Nanobody mutations at the interface with a NIPSNAP domain-containing protein

Target, a NIPSNAP domain-containing protein from Actinomycetota: MATVQLRRYELVPDELDAFVAWFPRIVPVREKYGFRVLFAYLDREQNQFVWAVAHDGDFEAALEVYNASPERAAVFADQPKRVAEMHLSYVEPLVG

Starting nanobody (both chains numbered sequentially): QVQLVESGGGLVQAGGSLRLSCAASGFDTNNYTTHWYRQAPGKEREWVAAIGGSGTVTHYADSVKGRFTISRDNAKNTVYLQMNSLKPEDTAVYYCNVERFSYRRGTESYWGQGTQVTVSA

Modelled complex:
Amino acid sequence: MATVQLRRYELVPDELDAFVAWFPRIVPVREKYGFRVLFAYLDREQNQFVWAVAHDGDFEAALEVYNASPERAAVFADQPKRVAEMHLSYVEPLVG
Amino acid sequence: QVQLVESGGGLVQAGGSLRLSCAASGFDTNNYTTHWYRQAPGKEREWVAAIGGSGTVTHYADSVKGRFTISRDNAKNTVYLQMNSLKPEDTAVYYCNVERFSYRRGTESYWGQGTQVTVSA
């Protein structure tokens, strides 16, 4: 039974295009550490980015390992602030 | 105001030991990963080690594994890097880095100003 975390970001406006160009580098690192990226969408009108990740095991334990990983450190190295606010929640899927 | 302050650097002979500290103020680091990086003159910054907020998850670069130990004391809001069996190649300015996440501030990356470690032959 998978745990799903929904992630909603308000982006820094002048950083939107760079964020979009950079974000795909995250996906293989998340996958290496046992996460599946279920979707990732940019809402340009609202300047928001919405995505979800799933994990079949202990989500918070896996998250700590991923956050401390050298691969994640390499992807985030030298990146300026691009997320102005973030809202995270655990969610239940209703439809596929 | 958020600050990270490194200390504990100095001059040591090869084979010696030093303990670096990264003391944080202005927020609690116990929910966030702390990294150590180093940069030698004329070289790119190099990742060295990381510790998770709980203190139970650690990672090391291959070049330091077995010689360096990262640890944390959350009561003091401080992360340590114990460096043993030091080599001249470990000579660098060492920096600590914390990435902070919050709904109000989004993502922010904080760096200390660095502490010099010099290992002589």

All structures and binding outcomes here were computed from models of the interface, and none was measured.

Mutant 1. With Y103→R, in the binder's CDR3, predicted binding to the target improved over the starting design. The tyrosine had only grazed target E85 and M86. The arginine lay against target L88, in a strand, and hydrogen-bonded to its backbone. A flexible side chain may have settled along this strand more easily than a rigid ring. This mutant became the current lead.

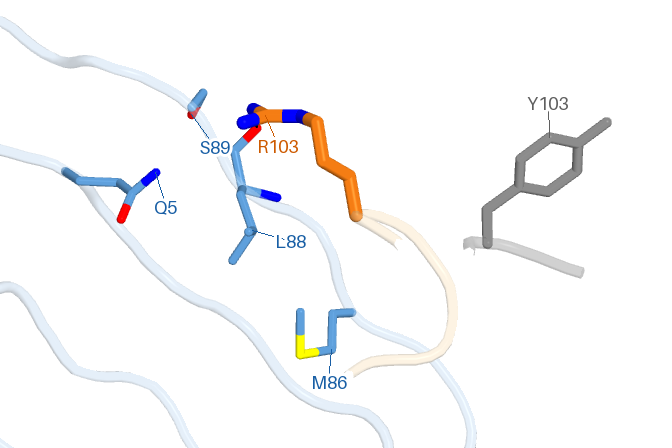
Y103→R near target M86 and L88, with the old binder laid onto the new pose, the old side chain in gray, the new one in orange and target residues in blue. Dashes in these pictures mark polar contacts in a single prediction; the text follows the consensus of the predictions, so the two can differ.

Mutant 2. G53→P was tried in CDR2, and binding rose, according to the model. The glycine backbone had hydrogen-bonded to E64 on a target helix, whereas the proline packed against that residue. Proline has no amide hydrogen to donate, but its ring adds nonpolar surface and stiffens a loop, which may have outweighed the lost bond. The mutation was carried forward.

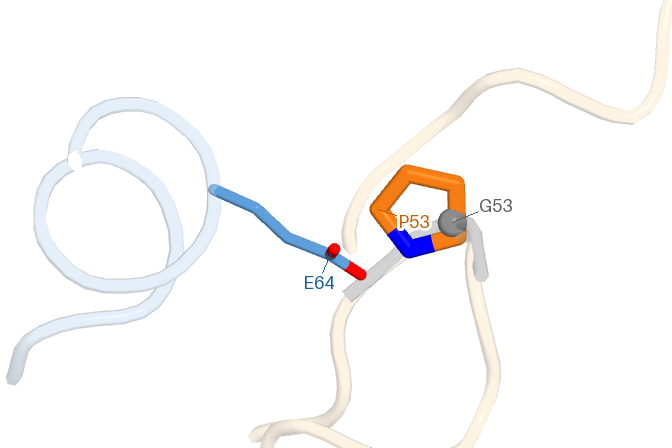
G53→P beside target E64.

Mutant 3. Of the current lead and the CDR3 mutant R105→K, neither was predicted to be the better binder. Both residues hydrogen-bonded to target K81 through their own backbone, so exchanging one long, positive side chain for another plausibly changed little. The mutation was not kept at this step.

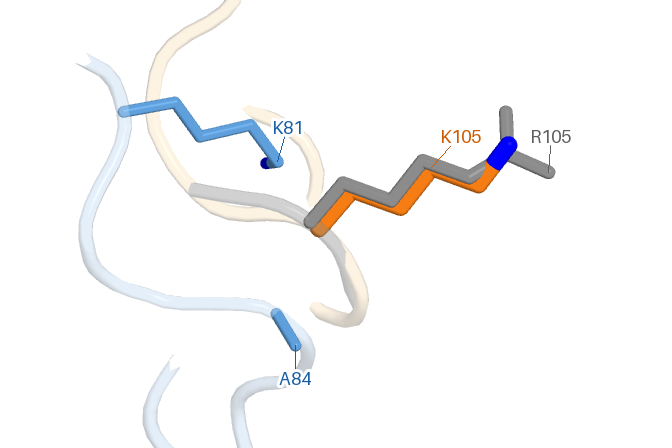
R105→K near target K81 and A84.

Mutant 4. R100→L + R104→H + R105→K + G106→P, all in CDR3, looked in the model like a better binder than the current lead. G106 had hardly reached target M86, but P106 packed across V83, A84, E85 and M86, where a target loop enters a strand. Binder R103 also gained a backbone-to-backbone hydrogen bond with target L88.

There were costs. Position 104 gave up a salt bridge with target E85 and a backbone bond with M86, and position 105 lost its bond to K81, leaving both just brushing M86. Binder T107 lost a hydrogen bond to target R72, while position 100 had no stable contact before or after. The proline's packing was an attractive explanation, but the gain could be credited only to the whole set, which became the current lead.

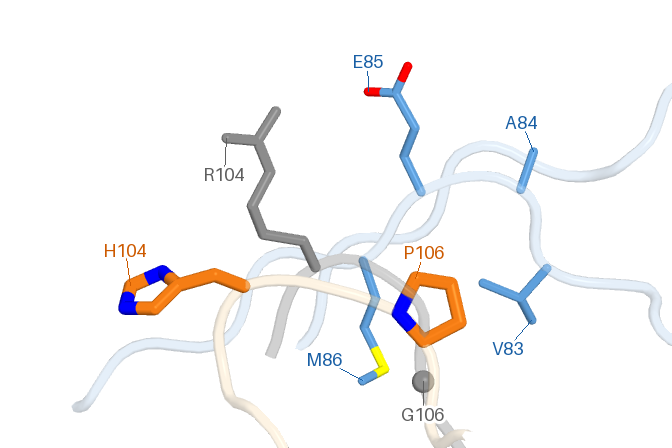
G106→P and R104→H beside target V83, A84, E85 and M86.

Mutant 5. With F101→V in CDR3, predicted binding deteriorated. The phenylalanine had rested on the target's helical residues N67 and R72, and the valine reached only N67. An aromatic face suits the flat, charged end of an arginine, and valine was probably too short to replace it. F101 was retained.

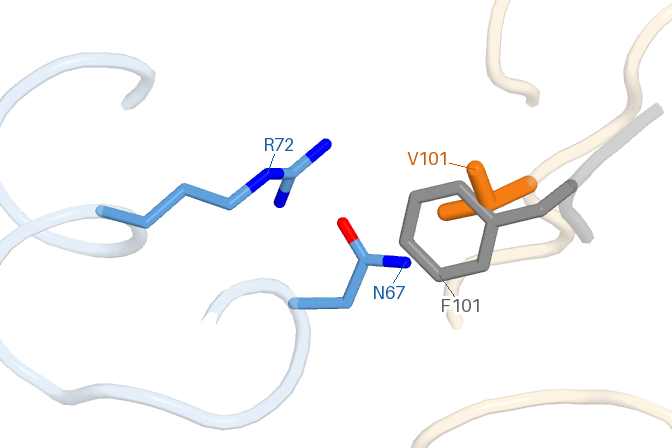
F101→V near target N67 and R72.

Mutant 6. H59→I was tried in CDR2, and modelled binding held steady. The histidine had hydrogen-bonded to the backbone of target V65 and packed on A68, S69 and P70. Isoleucine, whose side chain cannot hydrogen-bond, kept only the A68 contact, and the salt bridge from binder framework R45 to target D78 also disappeared. The contacts did not explain why these losses cost so little. H59 stayed.

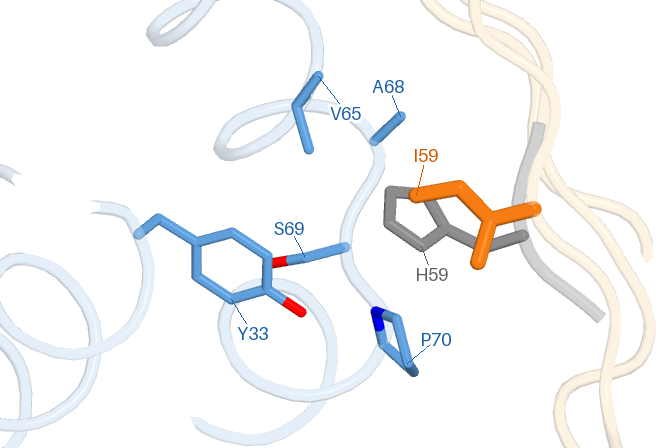
H59→I near target V65, A68, S69 and P70.

Mutant 7. Between the current lead and the CDR2 mutant I51→V, the predictions favored neither. The isoleucine had only skimmed target A68, and the valine made no lasting contact. Trimming a side chain so marginal to the interface apparently mattered little, and the lead was unchanged.

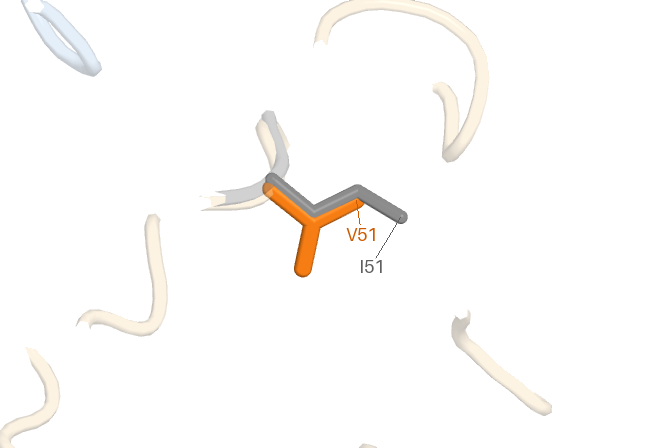
I51→V, with no target residue close enough to be drawn.

Mutant 8. G52→R + E99→Y + R103→Y + H104→M looked, by prediction, like a far worse binder than the current lead. No reliable pose emerged, so only the old contacts could be read. In CDR2, G52 had sat at the edge of contact with target E64 and A68, perhaps with no room for arginine. In CDR3, E99 had formed a salt bridge with target R72, which neutral tyrosine could not reproduce. R103→Y reversed the first mutation, and H104 had only grazed target M86. No single cause was isolated, and the set was dropped.

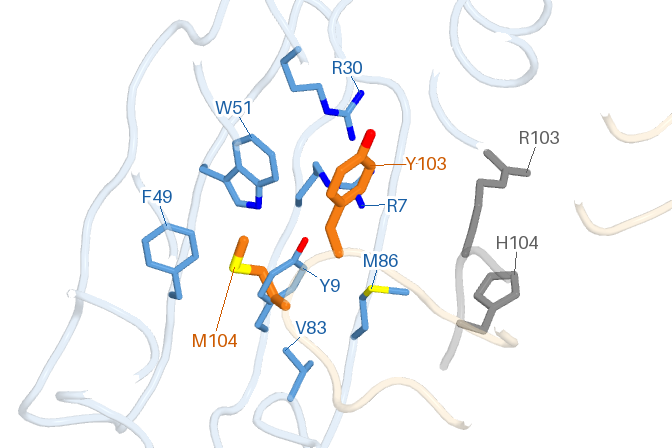
R103→Y and H104→M, laid onto the earlier design's pose, near target R7, Y9, V83 and M86.

Mutant 9. With R103→D, predicted binding remained about the same. Like arginine, aspartate packed on target L88 and paired with it backbone to backbone. Since the charge could be reversed, the position seemed to depend on main-chain pairing more than on electrostatics. R103 stayed in the lead.

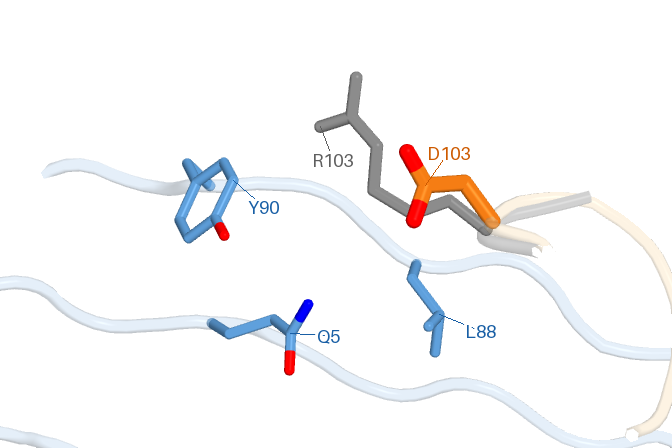
R103→D near target Q5, L88 and Y90.

Mutant 10. N30→S + L100→V + R103→D + H104→G was tried, and binding dropped sharply in the model, which found no dependable pose. Binder N30, in CDR1, and L100 had made no steady contact, H104 had only brushed target M86, and R103→D had been tolerated alone. The old contacts therefore did not explain the result. A glycine at 104 might have loosened CDR3 next to its pairing with target L88, but this was not tested separately. The set was discarded.

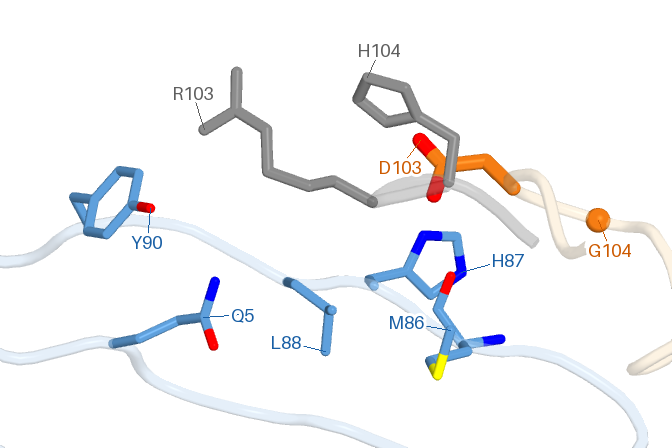
R103→D and H104→G, laid onto the earlier design's pose, near target M86, H87 and L88.

Mutant 11. Of the current lead and G52→Y + V57→L + H104→W + K105→V, the lead was by far the better predicted binder. The mutant could not be placed with confidence. In CDR2, V57 had packed on target E64 and V65, and G52 had lain just off the same helix, so larger residues may have crowded it. H104 and K105 had made only glancing contact with target M86. The blame could not be apportioned, and none of the mutations was kept.

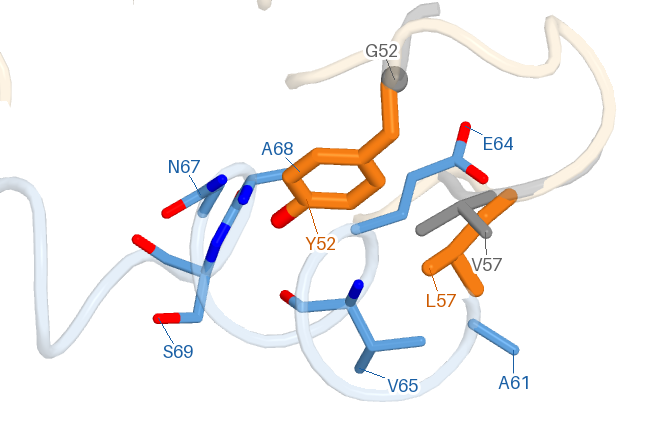
G52→Y and V57→L, laid onto the earlier design's pose, near target E64, V65 and A68.

Mutant 12. T107→S, in CDR3, looked in the model neither better nor worse than the current lead. Threonine had lightly touched target R72 and M86, and serine, which keeps the hydroxyl but lacks the methyl, touched only R72. That methyl apparently contributed little. T107 remained.

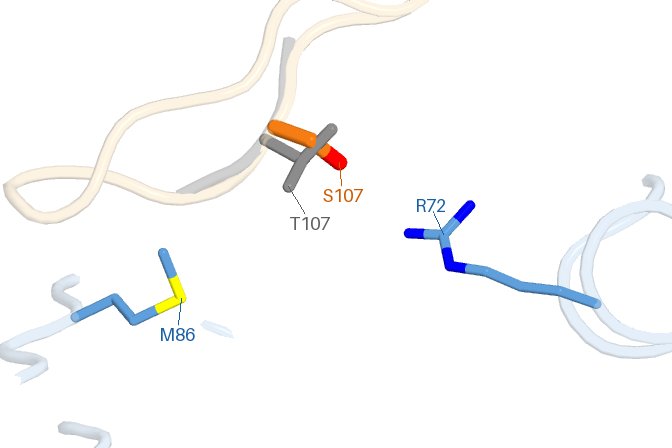
T107→S near target R72 and M86.

Mutant 13. With K105→S, binding was predicted to persist essentially unchanged. Both residues merely grazed target M86, which suggested that neither length nor positive charge was needed at this position. The lead kept K105.

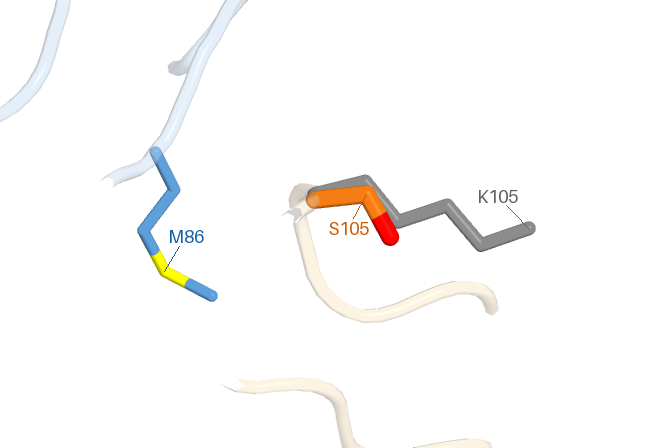
K105→S near target M86.

Mutant 14. I51→W + G52→R + F101→Q + H104→Y was tried, and modelled binding fell steeply, leaving no trustworthy pose. Binder I51 and G52 had lain at the fringe of the target helix around A68, where two large side chains might not fit. Glutamine removed the ring that had packed on target N67 and R72, a ring whose loss had already hurt in mutant 5. H104, lightly touching target M86, changed as well. Any of these could have contributed, and the lead stood.

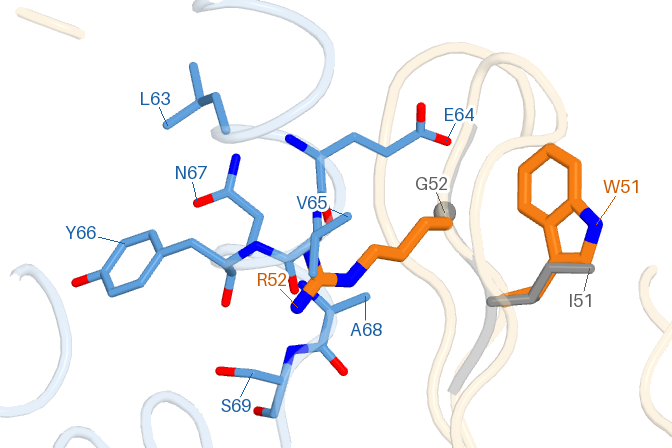
G52→R and I51→W, laid onto the earlier design's pose, near target E64, N67 and A68.

Mutant 15. Between the current lead and H35→Y + E99→L + R103→Q + P106→R, the predictions strongly favored the lead. The mutant had no convincing pose. H35, in CDR1, had packed on target A68, and tyrosine would need more room. Leucine at 99 could not form the salt bridge with target R72, and arginine replaced the compact proline lying across target V83 to M86. R103→Q seemed a less likely culprit, since the pairing with target L88 had survived aspartate. The set was not adopted.

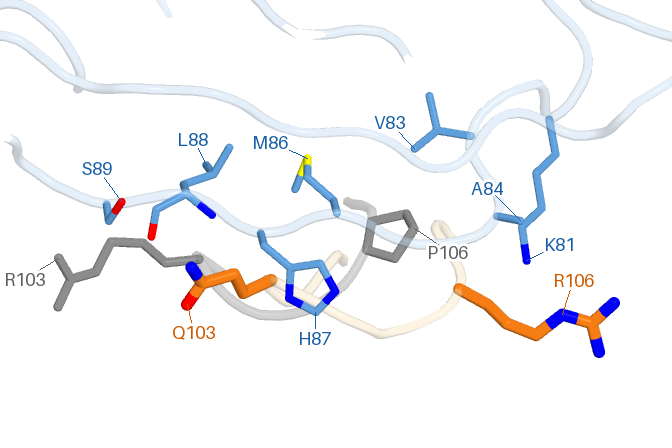
P106→R and R103→Q, laid onto the earlier design's pose, near target V83, A84, M86 and L88.

Mutant 16. A50→Q + P53→K + E99→K + P106→L looked like a much worse binder in the model, and its pose was unresolved. In CDR2, the small A50 had packed on target A68 and P53 on target E64. Lysine at 99 would bring a positive charge toward target R72, in place of a salt bridge. Losing P53 and P106 may also have relaxed both loops, although these effects were not separated. The set was rejected.

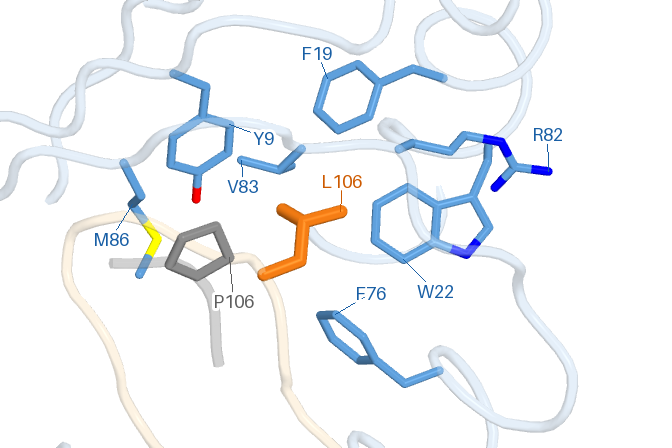
P106→L, laid onto the earlier design's pose, near target F76, V83 and M86.

The best design overall was mutant 4, carrying G53→P + R100→L + Y103→R + R104→H + R105→K + G106→P. It was predicted to bind far better than the starting nanobody, with a confidently modelled interface.

Final sequence: QVQLVESGGGLVQAGGSLRLSCAASGFDTNNYTTHWYRQAPGKEREWVAAIGPSGTVTHYADSVKGRFTISRDNAKNTVYLQMNSLKPEDTAVYYCNVELFSRHKPTESYWGQGTQVTVSA

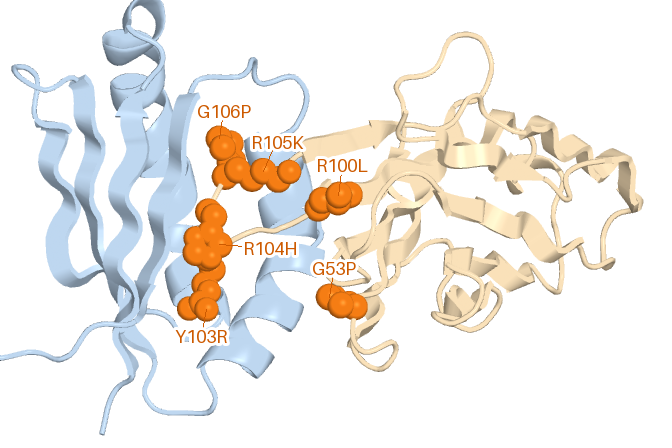
The whole final complex, with the target in pale blue, the binder in pale orange and side chains that differ from the start as orange spheres.

The predictions favored a binder that covered both the target's helical surface and its neighboring strand. On the helical side, binder T33, H35, A50 and H59 surrounded target A68, while P53 and V57 packed on target E64 and S54 hydrogen-bonded to it. In the framework, W47 rested on target P70 and R45 paired with target D78. Target R72 was met by an acid, E99, and an aromatic ring, F101, the ring having the support of a single-mutation comparison.

Along the strand, the predictions favored a compact proline at binder 106, lying across target V83 to M86, and backbone pairing of binder 103 with target L88, for which arginine or aspartate served. Proline was also preferred to glycine at binder 53. Modest substitutions at binder 51, 59, 105 and 107 made little predicted difference.

The changes to avoid were shrinking F101 and returning to tyrosine at 103. More tentatively, the predictions argued against bulk at G52, loss of the acid at 99, and replacement of the lead's H104 or P106. Those warnings rested only on combined mutants, in which no individual mutation could be blamed.